Client: What is the target, and where does the binder sit?

Consultant: It is a hemerythrin domain-containing protein from Bacillaceae, possibly just one domain. A nanobody sits on a mostly helical site where hydrophobic side chains lie among glutamates. Every structure and binding outcome here is computed, not measured.

Client: The target sequence is: MRDSLKYFWEKDGNQHFRDEEEILLPVYAKYQSSEQPEIAEMLLEHVTIRSYVQQIITSDENSVSLMNRLGQLLDSHIRKEERIIFPMIEDELPEKELQKLKPYLHVDEIPPQK

The starting nanobody, numbered sequentially, is: QVQLQESGGGLVQPGGSLRLSCAASGLTSGIAIMSWYRQAPGKERELVATTALSGDVTQYADSVKGRFTISRDNAKNTVSLQMNSLKPEDTAVYYCNLAQYLRRGIENYWGQGTQVTVSS

Structure prediction before any mutation:
């Protein structure tokens, strides 16, 4: 449903992407090049996901196939972050930085409220 | 600062081809994602194709897969969209977008758009 997607995106989804783009990655870039293929892929997926969300929210037409593609892309994107991106960042940062970034490296660290 | 120059639109018959180009100037260091969007009359703007300027990562809308190819020339900071087997439903204004990921945040830039019309 478009209203449920809009609520989720405005409450959680967009802010999660902004935290990665504006807090997590700039700190990582102090220690490692952010031009790695995995980071480029993550950011391309941010563009794609934002675009699909906007297209669904503003469209008068119901697009079940676009909703399904968005769901699949979100699932794979979250898995990439948990299994590849966050470990890669954790391996390259000093402990002092990791303590500051801990809330942004684990979705489960903030889970009760959704 | 960042400027996008689009070119290549026009009128073509169904089944024909066009090649759009978007040149970016004023880029700084960092990851840049360049995309083509389109907006048909009475419809919302939709993502057509996207690529990173680093790495070999691309994405296409389902409606254009197999017919459109995005490519880049990093020496010129240019992306192109080769559009083959054009259909009337591809008629739209096509926009180039650049998202530049900087240490300070994200900056988004848009071209002015170029018209593509597919009509018999």
């Amino acid at each position: 449903m478009r209203d449920s997607l809009k609520y989720f995106w405005e409450k959680d989804g967009n802010q999660h992407f902004r935290d990665e783009e504006e807090i997590l990655l700039p700190v990582y870039a102090k220690y490692q090049s952010s031009e790695q293929p995995e980071i480029a892929e993550m950011l391309l997926e941010h563009v794609t996901i934002r675009s699909y969300v906007q297209q669904i929210i503003t469209s008068d037409e119901n697009s079940v196939s676009l909703m399904n593609r968005l769901g699949q892309l979100l699932d794979s994107h979250i898995r990439k972050e948990e299994r590849i991106i966050f470990p890669m960042i954790e391996d390259e940062l000093p402990e002092k930085e990791l303590q500051k970034l801990k809330p942004y490296l684990h979705v489960d660290e903030i889970p009760p409220q959704k | 600062q960042v400027q996008l120059q689009e070119s290549g639109g026009g009128l073509v018959q169904p089944g024909g081809s066009l090649r759009l180009s978007c040149a970016a100037s004023g880029l700084t260091s960092g990851i840049a994602i360049m995309s083509w969007y389109r907006q048909a009359p009475g419809k919302e703007r939709e993502l057509v194709a996207t690529t990173a300027l680093s790495g070999d990562v691309t994405q296409y809308a389902d409606s254009v897969k197999g017919r459109f190819t995005i490519s880049r020339d990093n020496a010129k900071n240019t992306v192109s969209l080769q559009m083959n087997s054009l259909k009337p439903e591809d008629t739209a204004v096509y926009y180039c977008n650049l998202a530049q990921y900087l240490r300070r945040g994200i900056e988004n830039y848009w071209g002015q758009g170029t018209q593509v019309t597919v009509s018999s």

Round 1 makes the binder mutations I33K and T50I. I33 rests on target L43, L44 and V47, and T50 on L44. What is your best estimate: is binding strengthened, weakened or preserved?

Consultant: Greatly weakened, by this estimate. No reliable pose emerges. Lysine's charge may suit that hydrophobic patch poorly, though T50I could contribute.

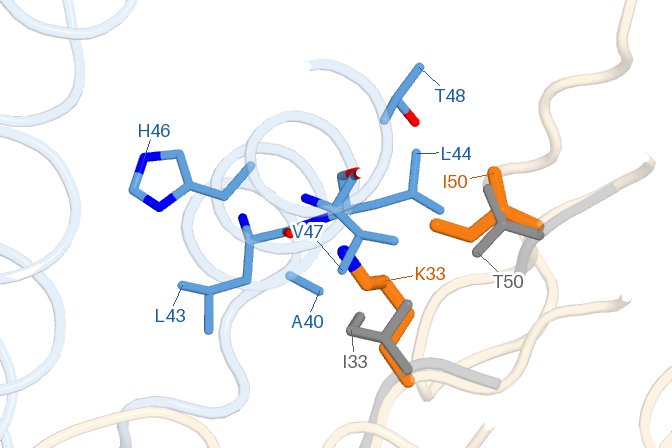
I33K and T50I are overlaid on the parent pose near target L43, L44 and V47, with old side chains gray, new ones orange and target residues blue. In every panel, a dashed line is a polar contact in that particular model; some don't hold up in repeat predictions, and the text doesn't count them.

Client: Suppose T58S and Y101I are present instead. Binder T58 grazes target L44, while Y101 lies against target E21 and L43. Is this a poorer binder?

Consultant: Yes, predictably poorer in the model. S58 still grazes L44, and I101 keeps L43 but loses E21, perhaps lacking the ring's reach.

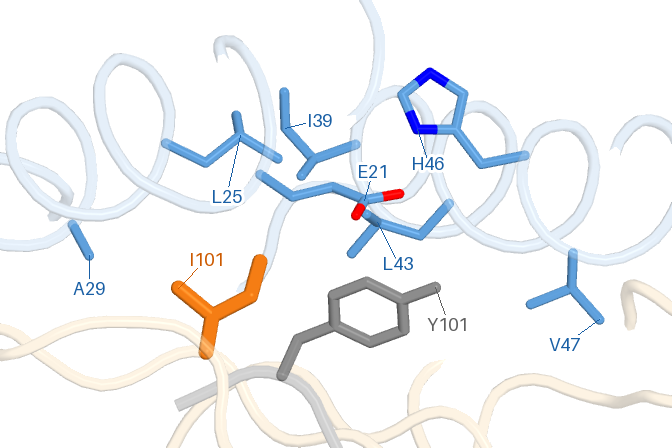
Y101I is shown with target E21 and L43.

Client: Does S54K with Y101R give stronger binding than the parent sequence? S54 brushes target E35 and A40.

Consultant: No, predicted binding weakens sharply, with no dependable pose. Nearby glutamates apparently do not guarantee a welcome for positive charges.

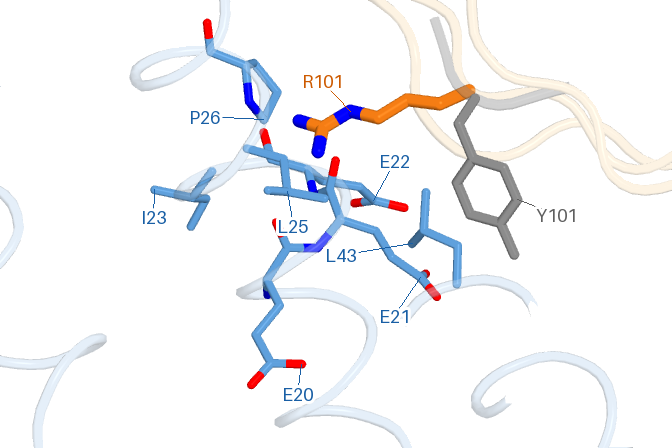
Y101R is overlaid on the parent pose near target E21, E22 and L43.

Client: Round 4 pairs Y101I with T51L, where threonine skims target L44. What is your estimate for binding?

Consultant: Much weaker, by this estimate, and the pose is uncertain. Y101I fares less badly alongside T58S, so leucine at 51 may add its own cost.

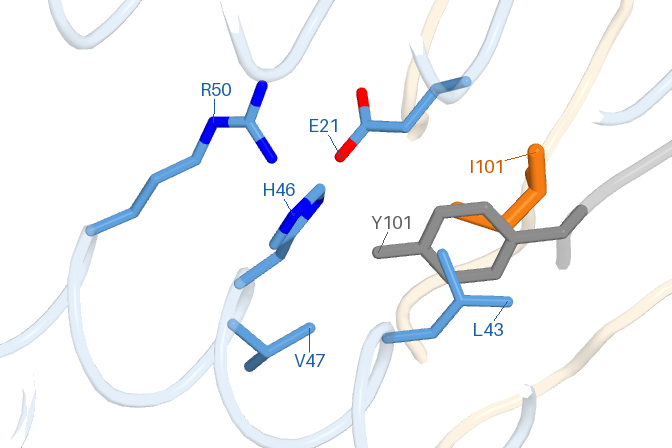
Y101I appears beside target E21, L43 and V47.

Client: Binder A52 lightly touches target A40 and L44, and I106 leans on target E21. Would A52P with I106V make a poorer binder?

Consultant: Yes, a far poorer one is predicted, without a credible pose. Proline might distort CDR2, while valine shortens a contacting side chain.

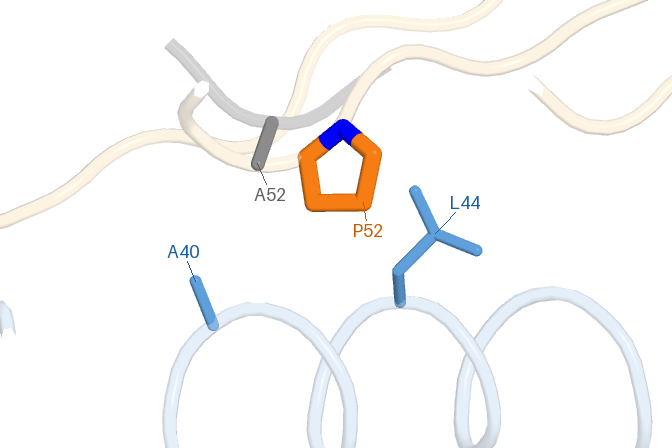
A52P is overlaid on the parent pose near target A40 and L44.

Client: Do T51N and I106G, changing those neighbors of target L44 and E21, bring stronger binding?

Consultant: No, modelled binding falls steeply, and the placement is unresolved. Glycine removes the side chain that meets E21 and may also loosen CDR3.

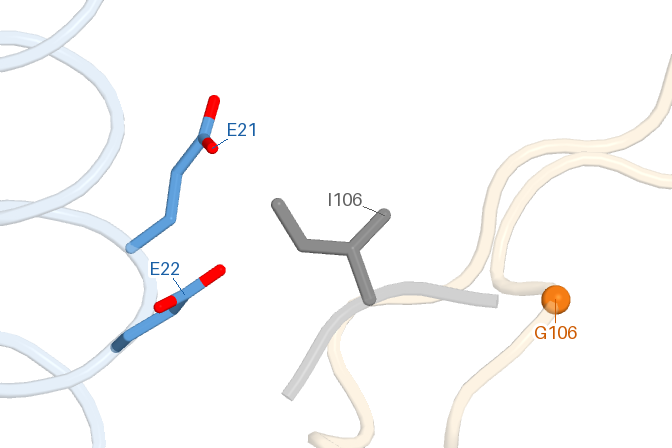
I106G is overlaid on the parent pose near target E21 and E22.

Client: Round 7 combines Y101K with S35W, where serine just reaches target V47. Does that strengthen, weaken or preserve binding?

Consultant: It weakens it greatly, by this estimate. No trustworthy pose shows why, but tryptophan may be too bulky, and lysine lacks tyrosine's flat surface.

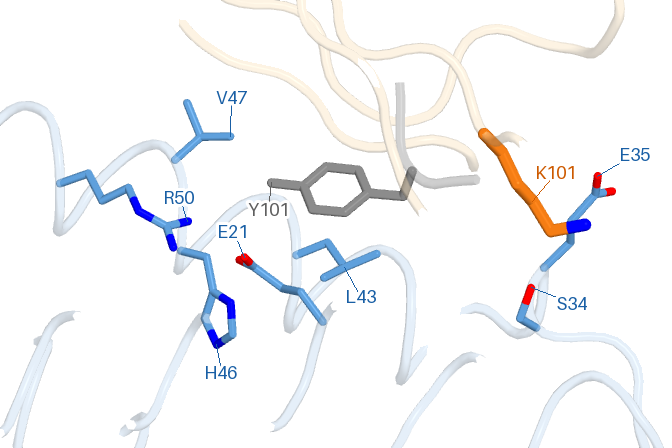
Y101K is overlaid on the parent pose near target E21, L43 and V47.

Client: Suppose I33F and T58N are present, replacing the isoleucine on target L43, L44 and V47 and the threonine grazing L44. Is the binder poorer?

Consultant: Yes, far poorer in the prediction, with no convincing pose. Phenylalanine is hydrophobic too, so shape may matter at 33, though its effect is not isolated.

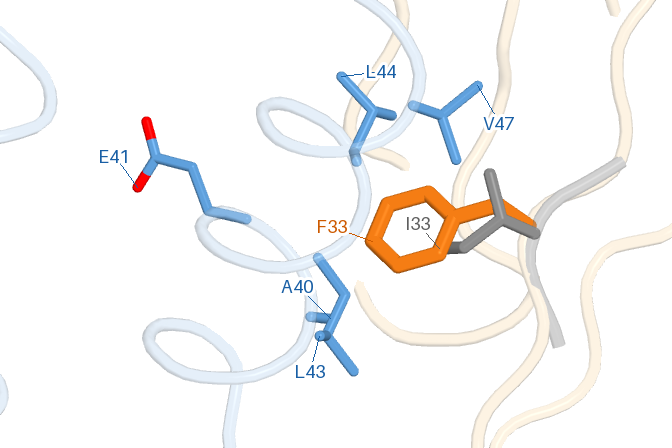
I33F is overlaid on the parent pose near target L43, L44 and V47.

Client: Does Y101H with G105S bring stronger binding? G105 has a glancing contact with target E22.

Consultant: No, computed binding weakens. H101 retains target E21 and L43, while S105 has no lasting contact. A smaller, more polar ring or the loss of glycine's flexibility could be responsible.

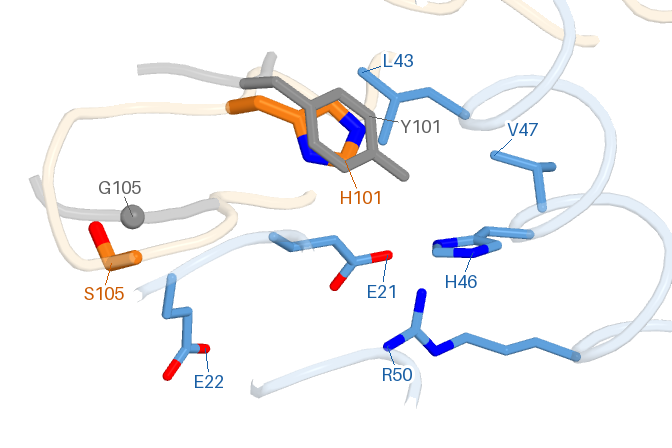
Y101H and G105S are shown with target E21, E22 and L43.

Client: Round 10 makes S54R and A99L, still on the starting sequence. S54 brushes target E35 and A40, and A99 brushes target V47. Your best estimate?

Consultant: Binding strengthens, by this estimate, and both mutations enter the parent sequence. R54 only grazes E35, and L99 grazes target L43 and V47, but the pose shifts. Binder G30's backbone hydrogen-bonds to target E35, binder E44 hydrogen-bonds to target Q54, and T50 meets V47. Meanwhile binder I31, L47 and Y101 lose target L43, T48 and E21, respectively. The gain may come from this resettling, with neither mutation separately credited.

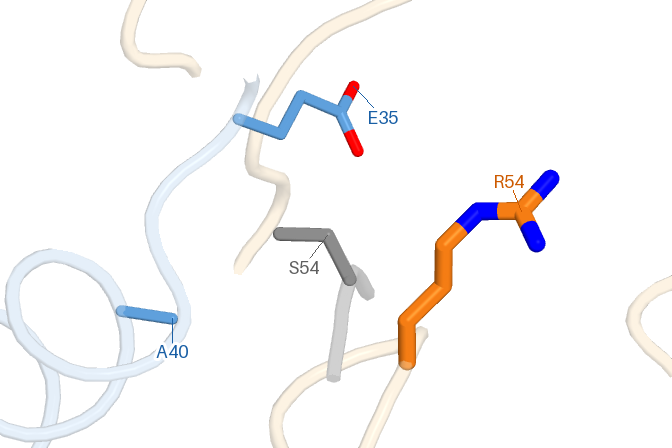
S54R is shown with target E35 and A40.

Client: Now I31 sits against target I39 and A40, and L102 skims target A29. Would I31L with L102Y make a poorer binder?

Consultant: Yes, a poorer one is expected. L31 contacts target I39 and L43, and Y102 brushes target P26. CDR3 gains contacts with target E21 and E22, but the hydrogen bonds to E35 and Q54 and T50's contact with V47 disappear, which may outweigh them.

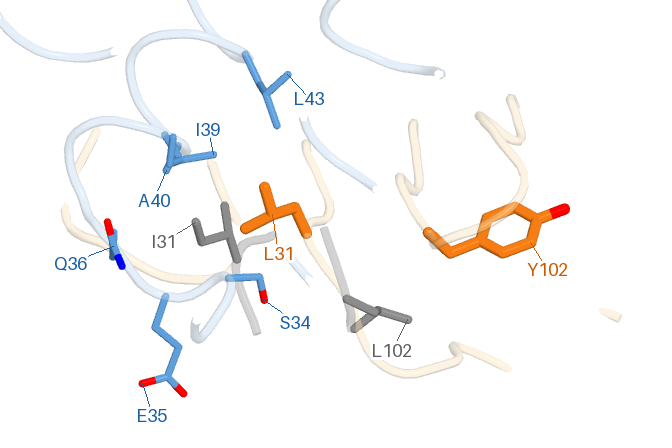
I31L and L102Y are shown with target I39, A40 and L43.

Client: Do I31V and Y101K bring stronger binding? In this parent, Y101 nestles against target L25, A29, I39 and L43 and hydrogen-bonds to the backbone of L25 and A29.

Consultant: No, predicted binding is far weaker, with no reliable pose. Lysine probably cannot reproduce that combination of ring packing and hydrogen bonding.

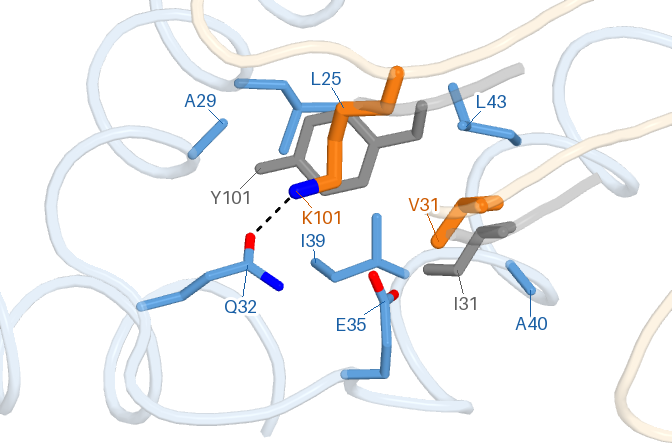
Y101K and I31V appear with target L25, A29, I39 and L43.

Client: How do you estimate binding responds to Y101I in this setting, together with T51S, where threonine skims target L44?

Consultant: It weakens greatly, by this estimate, and the pose is undetermined. A hydrophobic side chain alone seems insufficient at 101.

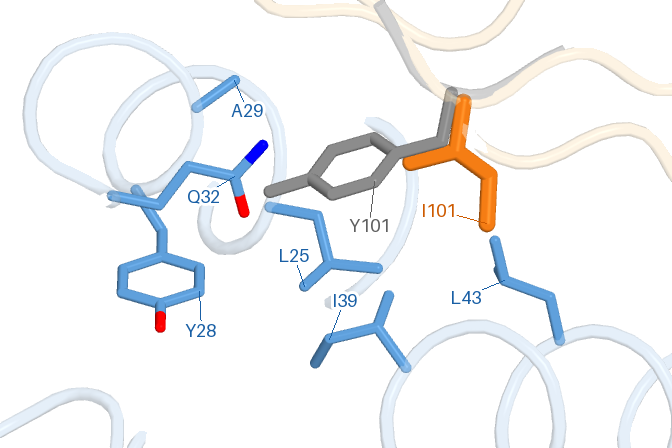
Y101I is overlaid on the parent pose near target L25, A29 and L43.

Client: Suppose I31L comes with A52L, where alanine lightly touches target L44. Is the binder poorer?

Consultant: Yes, much poorer as modelled, without a dependable placement. The drop exceeds that with I31L and L102Y, suggesting little room at 52.

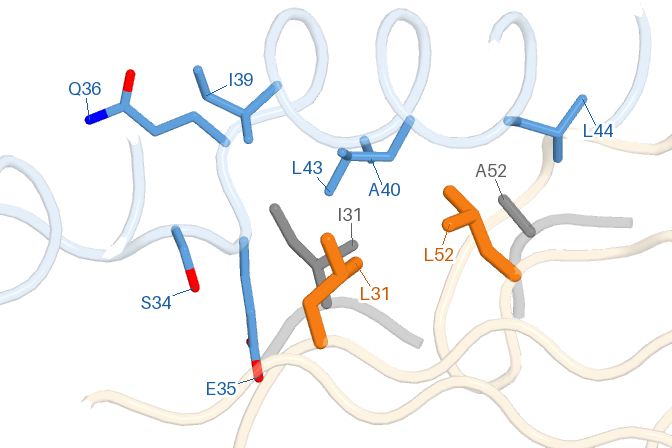
I31L and A52L appear with target I39, A40 and L44.

Client: Do I31F and L102F bring stronger binding? The old residues again meet target I39 and A40 and, faintly, A29.

Consultant: No, computed binding drops sharply. F31 lies against target E35 and A40, and F102 finds no steady partner. The hydrogen bonds to target E35 and L25 go, as does T50's contact with V47. The larger rings may displace the loops.

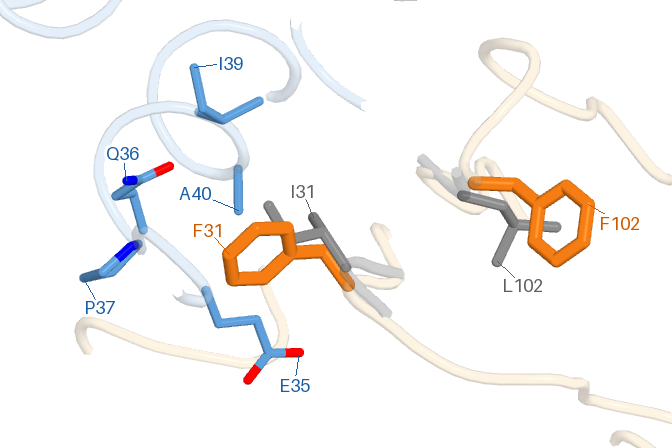
I31F and L102F are shown with target E35, I39 and A40.

Client: Round 16 makes G30R and L99F. G30's backbone hydrogen-bonds to target E35, and L99 grazes target L43 and V47. Is binding strengthened, weakened or preserved?

Consultant: Greatly weakened, by this estimate. R30 rests on E35, F99 on V47, and binder E44 on target T58. However, the hydrogen bonds to target Q54 and A29 vanish, and T50 loses V47. Added bulk may buy local contact at the expense of overall fit.

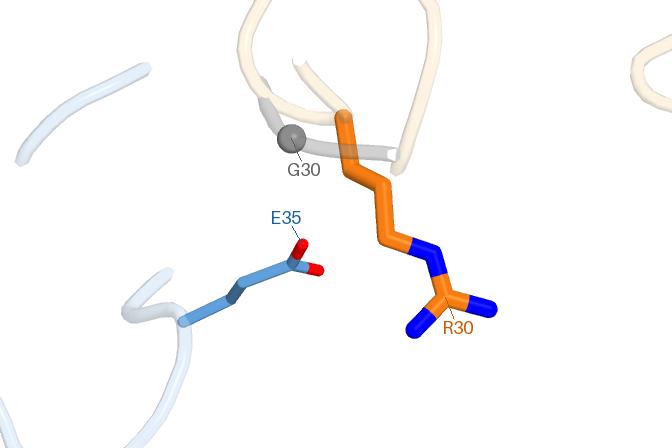
G30R is shown with target E35.

Client: Suppose G55V and T58A are present. Neither old residue steadily touches the target. Is this a poorer binder?

Consultant: No, a far better one is predicted, and both mutations are kept. V55 settles against target E35, P37 and A40, while A58 grazes target L44. Binder I31, E44 and L47 gain target L43, T58 and T48, respectively, although I31 leaves I39 and the hydrogen bonds to E35 and Q54 go. Valine plausibly covers unused surface, but T58A may contribute too.

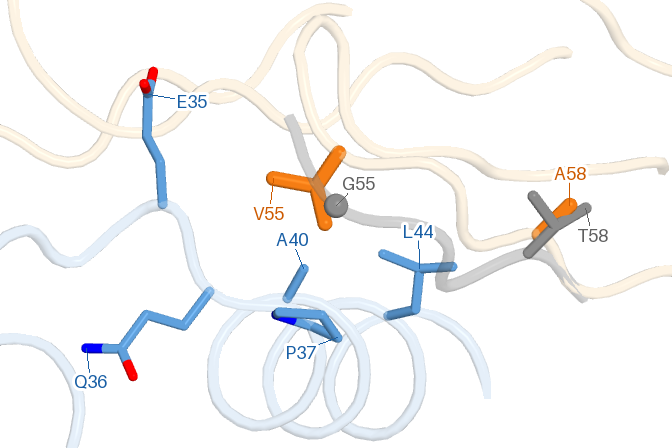
G55V and T58A appear near target E35, P37, A40 and L44, with the old binder overlaid on the new pose.

Client: Which design is best overall?

Consultant: The one carrying S54R, G55V, T58A and A99L. Its modelled interface is confident, and its predicted binding is far better than at the start.

Its sequence is: QVQLQESGGGLVQPGGSLRLSCAASGLTSGIAIMSWYRQAPGKERELVATTALRVDVAQYADSVKGRFTISRDNAKNTVSLQMNSLKPEDTAVYYCNLLQYLRRGIENYWGQGTQVTVSS

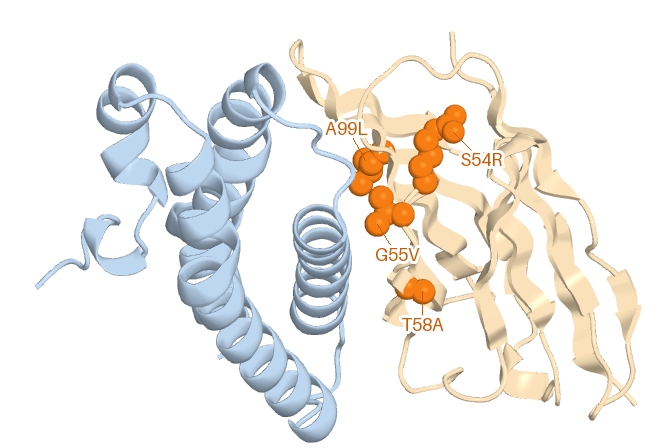
The whole complex shows the target in pale blue and the binder in pale orange, with side chains changed from the start as orange spheres.

Client: So what does this target want from a binder?

Consultant: The predictions favor compact, mostly hydrophobic side chains around target A40, L43 and L44, supplied by binder I31, I33, T50 and V57, with V55 extending the coverage to target P37. They favor tyrosine at 101, against target E21, L25 and L43, with I106 also on E21. Framework L47 covers target V47, T48 and S51. Among polar residues, binder R54 meets target E35, Q59 hydrogen-bonds to target T48, and D62 forms a salt bridge with target R69.

They argue against replacing binder Y101, I31 or I33, shortening I106, altering T51 or enlarging A52. Since every mutation comes paired with another, these lessons about single positions remain inferences.